Interviewer: A lone tryptophan sits on a strand in the binding site of this target, an AsnC family transcriptional regulator from Pseudomonadota.

The target sequence: MPHARRRCCARRPAAGVITGQAATVDPTRVGRPITIIVEVMTERTSIDALNAMKSHFAVPEVQQCYYVTGEVDLVLVLTVATMQEYEALARRLFAENPNVKWFKTIVALDRVKVGLEIPCD

The starting minibinder, 67 residues long: SSVSVSIEGDERDPDVRRLRRRVADILRDPGLSASQKFSRNLSALGDFLAAAPDVPVLFYLEWDAND

Structure prediction before any mutation:
Amino acid sequence: MPHARRRCCARRPAAGVITGQAATVDPTRVGRPITIIVEVMTERTSIDALNAMKSHFAVPEVQQCYYVTGEVDLVLVLTVATMQEYEALARRLFAENPNVKWFKTIVALDRVKVGLEIPCD
Amino acid sequence: SSVSVSIEGDERDPDVRRLRRRVADILRDPGLSASQKFSRNLSALGDFLAAAPDVPVLFYLEWDAND
């Protein structure tokens, strides 16, 4: 019996190791074929301002949001049905956000590898 | 407030050339606001992706709201 197929949990893991469960789906088959990466530079980096932005970005279209080191402050991954939907979303999340200094839109041509697996061991 | 676009792709590809021309026309139009340039450039990219889904391109759209 290959217990290695149980990933990190051949036995019940300690609390907090598994933080959630979700099915993975083909975004094209659920009508969201467009993946967009957005880089965001903020005006203010106080803890309160950043927490407000993180809450503002907690919407279903935002698949991932990272506060990063480097040239920008945040990197987001969005999935949307159309460029028109992205335009409306980008206005609400970024263009009309007073703490967004600038943002850059990068459209993914190919989802070469997209996964949430974390190798255990 | 300003919008900028950077495009990298095969300069001899007719779809890439059409995209570059359309983006250039949008960006230099003095009658368009930054908001309108953003909208029109996204539409141009969307039309490109629909017409030429297998043609590789890097399309980098920036909106600077506070310049």
């Amino acid at each position: 019996m290959p217990h290695a197929r149980r990933r990190c949990c051949a036995r019940r893991p300690a609390a907090g190791v598994i933080t959630g469960q979700a099915a993975t789906v083909d975004p094209t088959r659920v009508g969201r074929p467009i993946t967009i990466i957005v880089e965001v530079m903020t005006e203010r980096t106080s803890i309160d301002a950043l927490n407000a932005m993180k809450s503002h970005f907690a919407v279903p279209e935002v698949q991932q949001c990272y506060y990063v080191t480097g040239e920008v402050d945040l990197v987001l991954v969005l999935t949307v049905a159309t460029m028109q939907e992205y335009e409306a979303l980008a206005r609400r999340l970024f263009a009309e956000n007073p703490n967004v200094k600038w943002f850059k839109t990068i459209v993914a041509l190919d989802r070469v590898k997209v996964g949430l697996e974390i190798p255990c061991d | 407030s300003s919008v900028s676009v950077s495009i990298e792709g095969d300069e001899r590809d007719p779809d890439v050339r059409r995209l570059r021309r359309r983006v250039a026309d949008i960006l230099r139009d003095p009658g368009l606001s930054a908001s309108q340039k953003f909208s029109r450039n996204l539409s141009a990219l969307g039309d490109f992706l629909a017409a030429a889904p297998d043609v590789p391109v890097l399309f980098y759209l920036e909106w600077d709201a506070n310049d």

How do they meet?

Designer: The binder's second strand pairs with the target strand carrying that tryptophan, W102, while its second helix lies against target M83, E87 and R91. Every structure and binding effect here comes from computation rather than experiment.

Interviewer: The first round is W63F/N66G. Binder strand residue W63 rests on target A95 and F103, and loop residue N66 hydrogen-bonds to target E43 and V100. What is the expected outcome?

Designer: Predicted binding is likely impaired relative to the start. No reliable pose emerges, so either the smaller ring or the missing amide could be responsible.

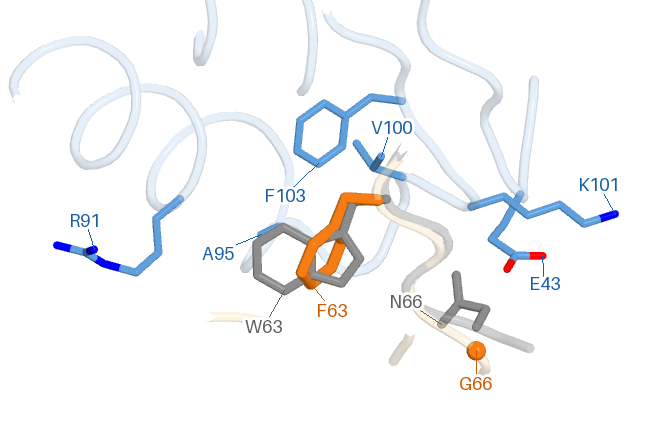
W63F/N66G near target E43, A95 and F103, with old side chains gray, new ones orange and target residues blue. These views use one predicted model apiece and draw its polar contacts as dashes; the description keeps to bonds found in a majority of the models.

Interviewer: Does F38V/L61M push affinity up or down? F38, on the binder's helix, contacts target E87, A90 and F103, while L61 pairs its backbone with target T105.

Designer: Far down, by prediction, with no dependable pose. Valine may be too short to replace the ring, though methionine could contribute.

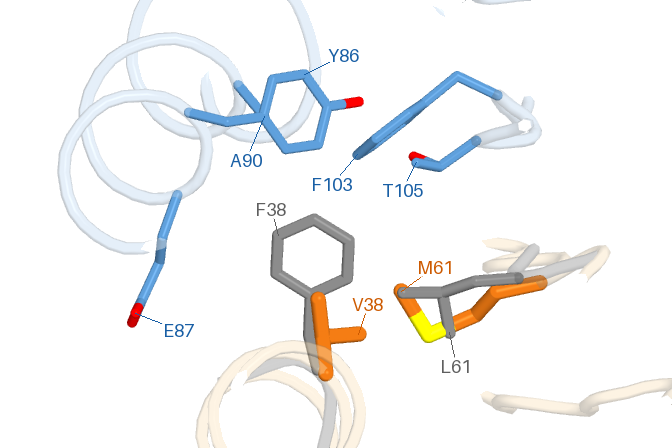
F38V/L61M laid onto the earlier pose, beside target A90, F103 and T105.

Interviewer: Binder loop residue A65 shares a backbone hydrogen bond with target K101. Is A65G predicted to bind more strongly?

Designer: No, it appears comparable. Glycine only grazes target V100 and K101, suggesting alanine adds little.

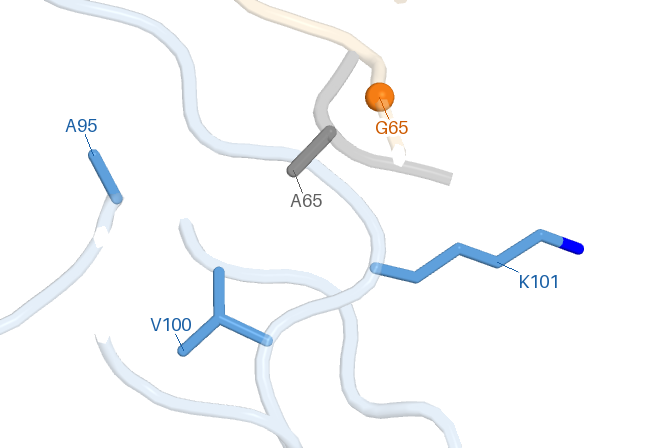
A65G beside target A95, V100 and K101.

Interviewer: Tell me whether F38H/F59Q affects binding. It changes the ring against target A90 again, plus a strand residue that brushes target T105 and I106.

Designer: It seems to: predicted binding weakens. The pose is uncertain, but polar histidine may suit that largely nonpolar patch poorly. F59Q could also matter.

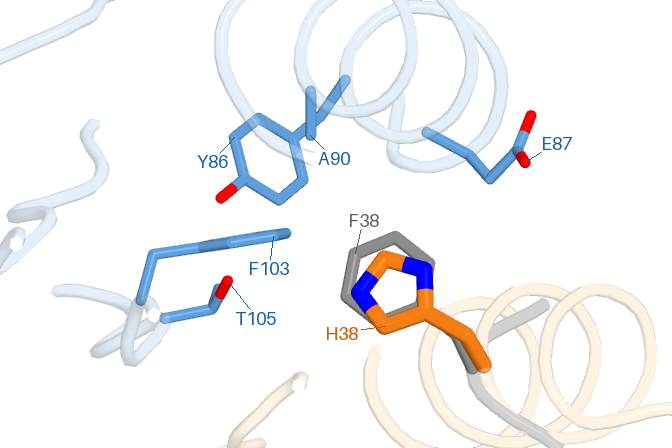
F38H near target E87, A90 and F103.

Interviewer: What do you expect from F38L/L61S, at the positions meeting target F103 and T105?

Designer: Binding is expected to be impaired, with no trustworthy pose. Leucine may fit less well than a flat ring, or serine may loosen the strand.

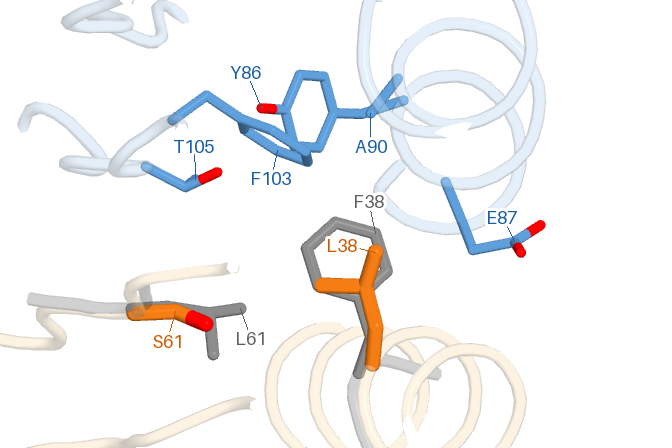
F38L/L61S near target A90, F103 and T105.

Interviewer: Up or down for L49Y/W63F? Binder helix residue L49 skims target M83, V107 and L109, and W63 lies on A95 and F103.

Designer: Down, in the prediction, and the pose is unresolved. Both W63F variants lose ground, hinting that the larger ring matters, but neither isolates it.

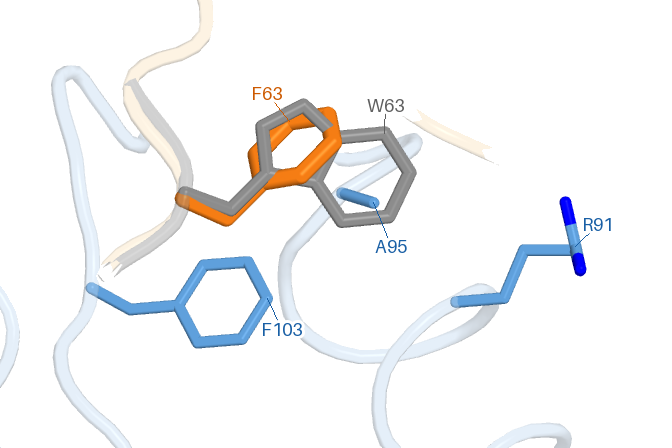
W63F beside target R91, A95 and F103.

Interviewer: Binder L42 leans from the helix onto target Y86 and E87, and Y60 from the strand onto K104 and I106. Is L42S/Y60F predicted to bind more strongly?

Designer: No, it looks similar. Serine makes only faint contact, phenylalanine keeps both partners, and binder L61 gains a hydrogen bond to target T105. The tyrosine hydroxyl seems dispensable.

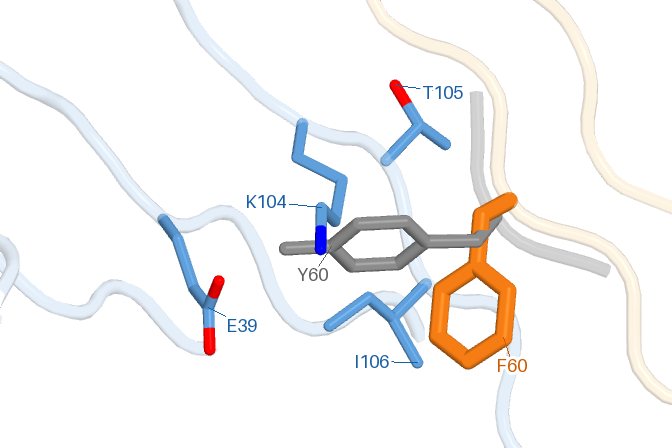
Y60F beside target K104, T105 and I106.

Interviewer: Does S35D/L42S affect binding? Besides shortening that leucine, it replaces a helix serine hydrogen-bonded to target R91.

Designer: It isn't predicted to. D35 forms a salt bridge with R91 and L61 gains the same bond, but the leucine's packing goes and binder E62 leaves target W102. Gains and losses may cancel.

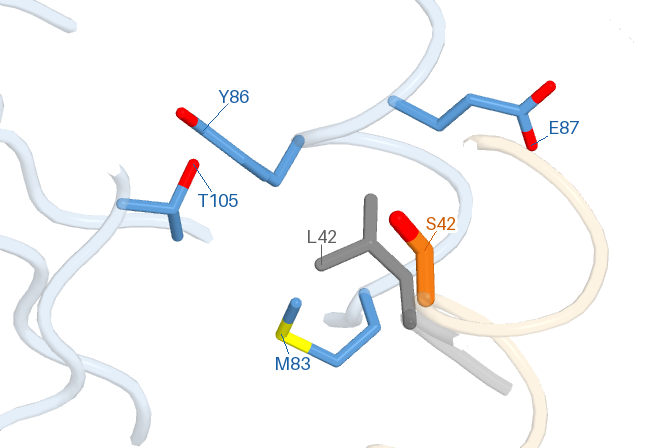
L42S near target M83, Y86 and E87.

Interviewer: The start is still the incumbent, then. What is expected of A65L, where alanine offers just its backbone bond to target K101?

Designer: Predicted binding is much improved, and this variant becomes the incumbent. Leucine keeps that bond and nestles against target A95, V100 and F103, probably burying nonpolar surface that alanine and glycine cannot reach.

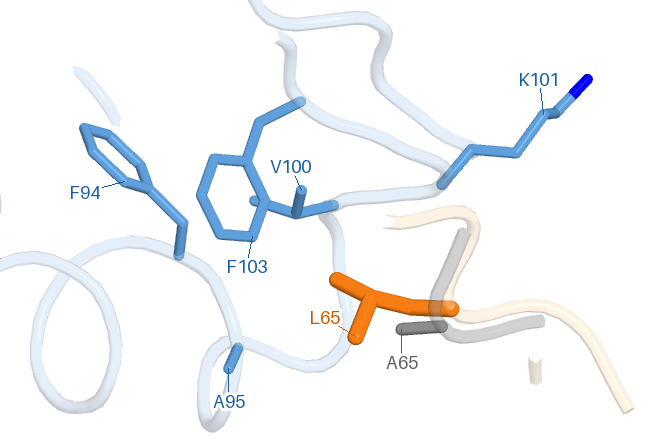
A65L among target A95, V100, K101 and F103.

Interviewer: Which way does L49F/L65Y move affinity? It replaces that nestled leucine and the one skimming target M83 and V107.

Designer: Sharply down, as modelled. F49 settles against M83 and V107, and binder S39 bonds to target R91, but Y65 loses V100 and F103. Tyrosine may be too bulky there, although the mutations aren't separated.

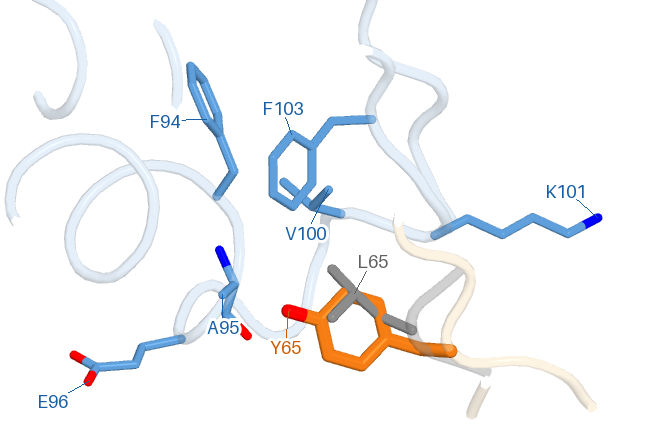
L65Y near target A95, V100 and F103.

Interviewer: Binder helix residue S39 hydrogen-bonds to target E87. Is S39N predicted to bind more strongly?

Designer: No, it appears weaker in the prediction. Asparagine touches E87 without that bond, and binder S35 loses its backbone bond to R91, though N66 gains one to target E43. The larger side chain may nudge the helix.

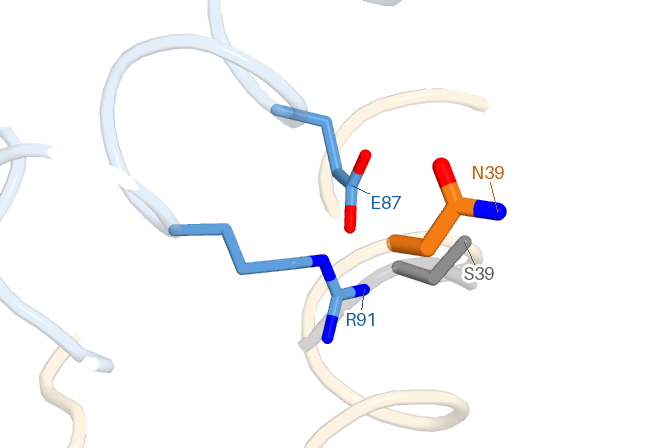
S39N beside target E87 and R91.

Interviewer: Tell me whether L61V/W63E matters. Both positions pair with the target strand, and W63 also covers target A95 and F103.

Designer: It seems to: computed binding weakens greatly. Both backbone bonds survive, but E63 loses A95, and binder S35 loses its backbone bond to R91. A charge on that nonpolar patch is a plausible cause, with valine's share unknown.

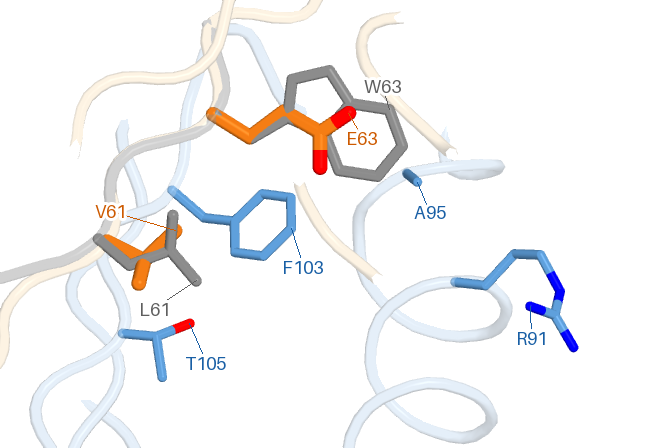
L61V/W63E near target A95, F103 and T105.

Interviewer: What is the outlook for S39G/D67R? S39 has its bond to target E87, while D67, at the binder's tail, has no lasting contact.

Designer: Binding is predicted to improve, and both mutations carry forward. Glycine hardly meets the target. R67 lies against target E43 and P98 and hydrogen-bonds to the backbone of A95, N97, P98 and V100, while binder L65 adds contact with K101. Arginine's reach and multiple donors probably suit those carbonyls, though glycine may help too.

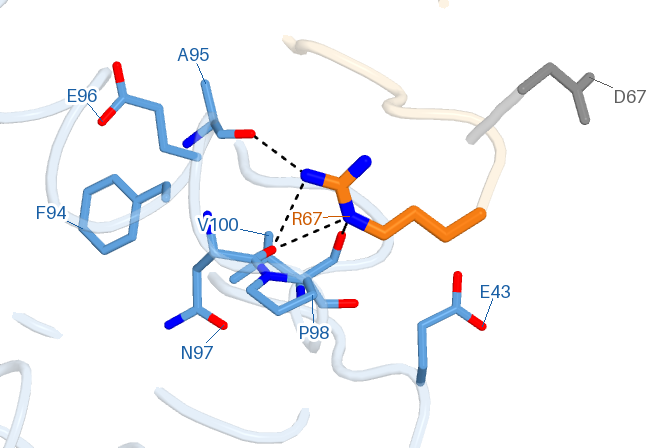
D67R near target E43, N97, P98 and V100, with the old binder laid onto the new pose.

Interviewer: Up or down for R67L alone, replacing the arginine that lies against that target loop?

Designer: Down, by prediction. Leucine finds no stable partner, and L65 loses its packing against K101. That supports a contribution from arginine itself.

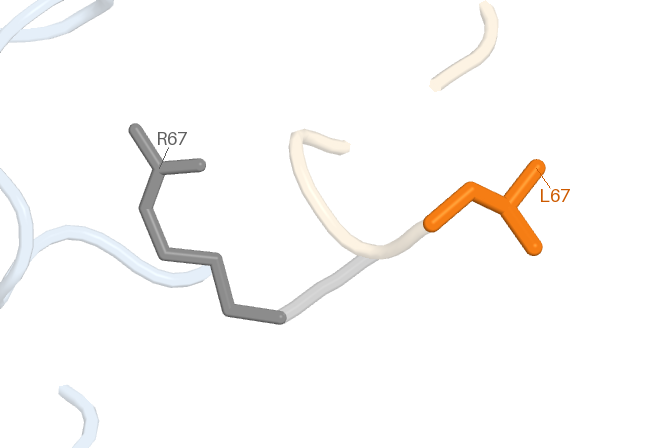
R67L, with the old binder laid onto the new pose.

Interviewer: Binder helix residue S43 has no consistent target contact. Is S43A predicted to bind more strongly?

Designer: No, it appears comparable, so the incumbent stays. Alanine doesn't engage the target either, which probably explains it.

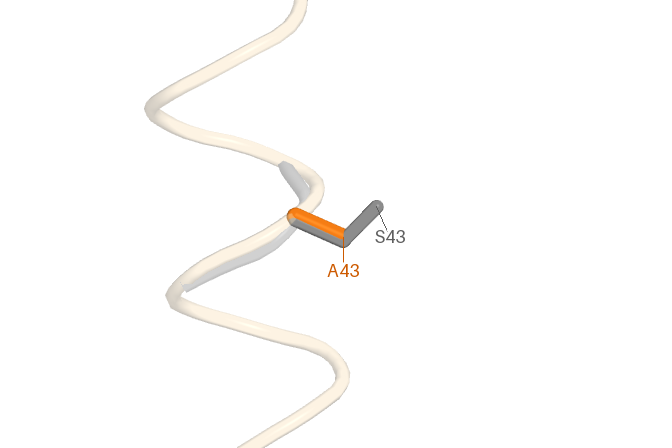
S43A on the binder.

Interviewer: Does V57L/Y60V affect binding? Binder loop residue V57 grazes target L109, and Y60 rests on K104 and I106.

Designer: It seems to: predicted binding improves, giving a new incumbent. The partners are unchanged, so contacts don't explain it. Valine's preference for strands is one possibility.

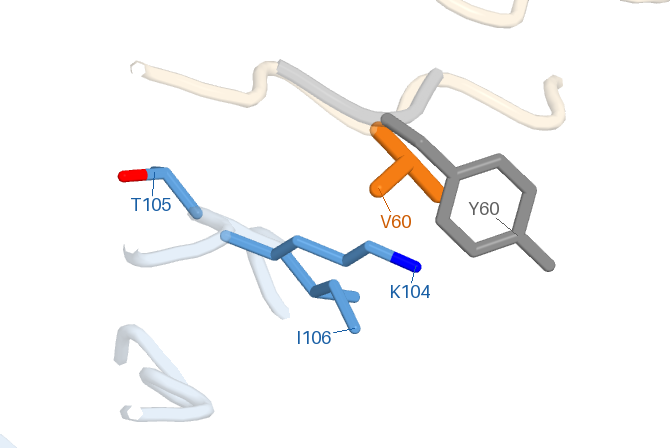
Y60V beside target K104, T105 and I106.

Interviewer: What do you expect of L57R/D64R? L57 lightly touches target L109, and binder strand residue D64 lies against W102.

Designer: Modelled binding is likely impaired relative to the incumbent. R64 still meets W102, while R57 has no steady partner. That small change leaves the cause unclear.

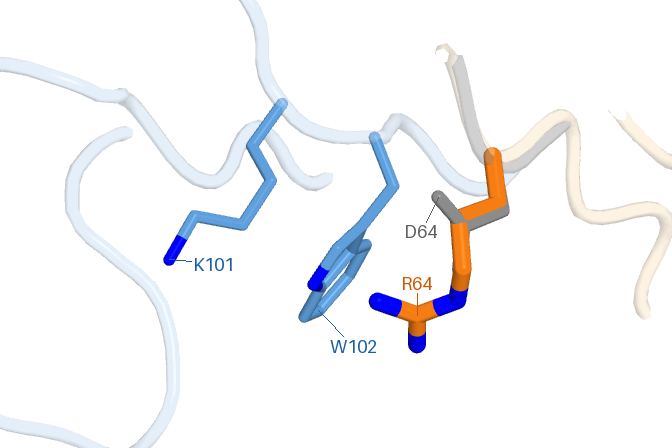
D64R beside target K101 and W102.

Interviewer: Which design comes out best overall?

Designer: The one carrying S39G/V57L/Y60V/A65L/D67R, predicted to bind far better than the start.

Its sequence: SSVSVSIEGDERDPDVRRLRRRVADILRDPGLSASQKFGRNLSALGDFLAAAPDVPLLFVLEWDLNR

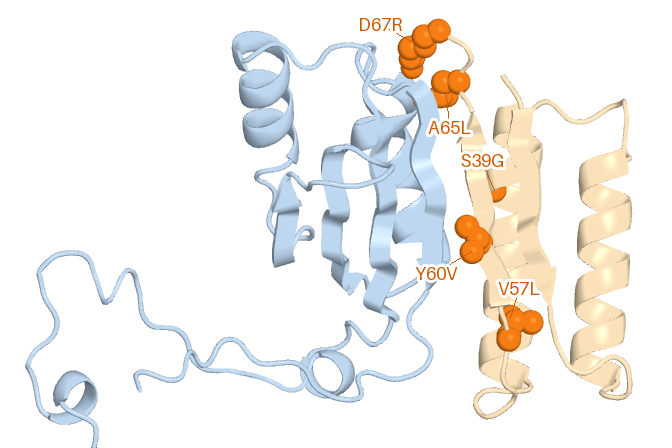
The final complex, with the target pale blue, the binder pale orange and side chains that differ from the start as orange spheres.

Interviewer: What does this target want from a binder?

Designer: The predictions favor backbone pairing from binder positions 61, 63 and 65 to target T105, F103 and K101, with nonpolar side chains gathered around F103. Leucine at 65 has the clearest support. Phenylalanine at 38 and tryptophan at 63 look worth keeping, though that evidence comes from paired mutations.

They also favor arginine at 67 to reach the target loop's backbone, a small residue at 39, and valine at 60 together with leucine at 57. They disfavor asparagine at 39 and leucine at 67, along with variants that shrink 38, shrink or charge 63, put tyrosine at 65, or place arginines at both 57 and 64.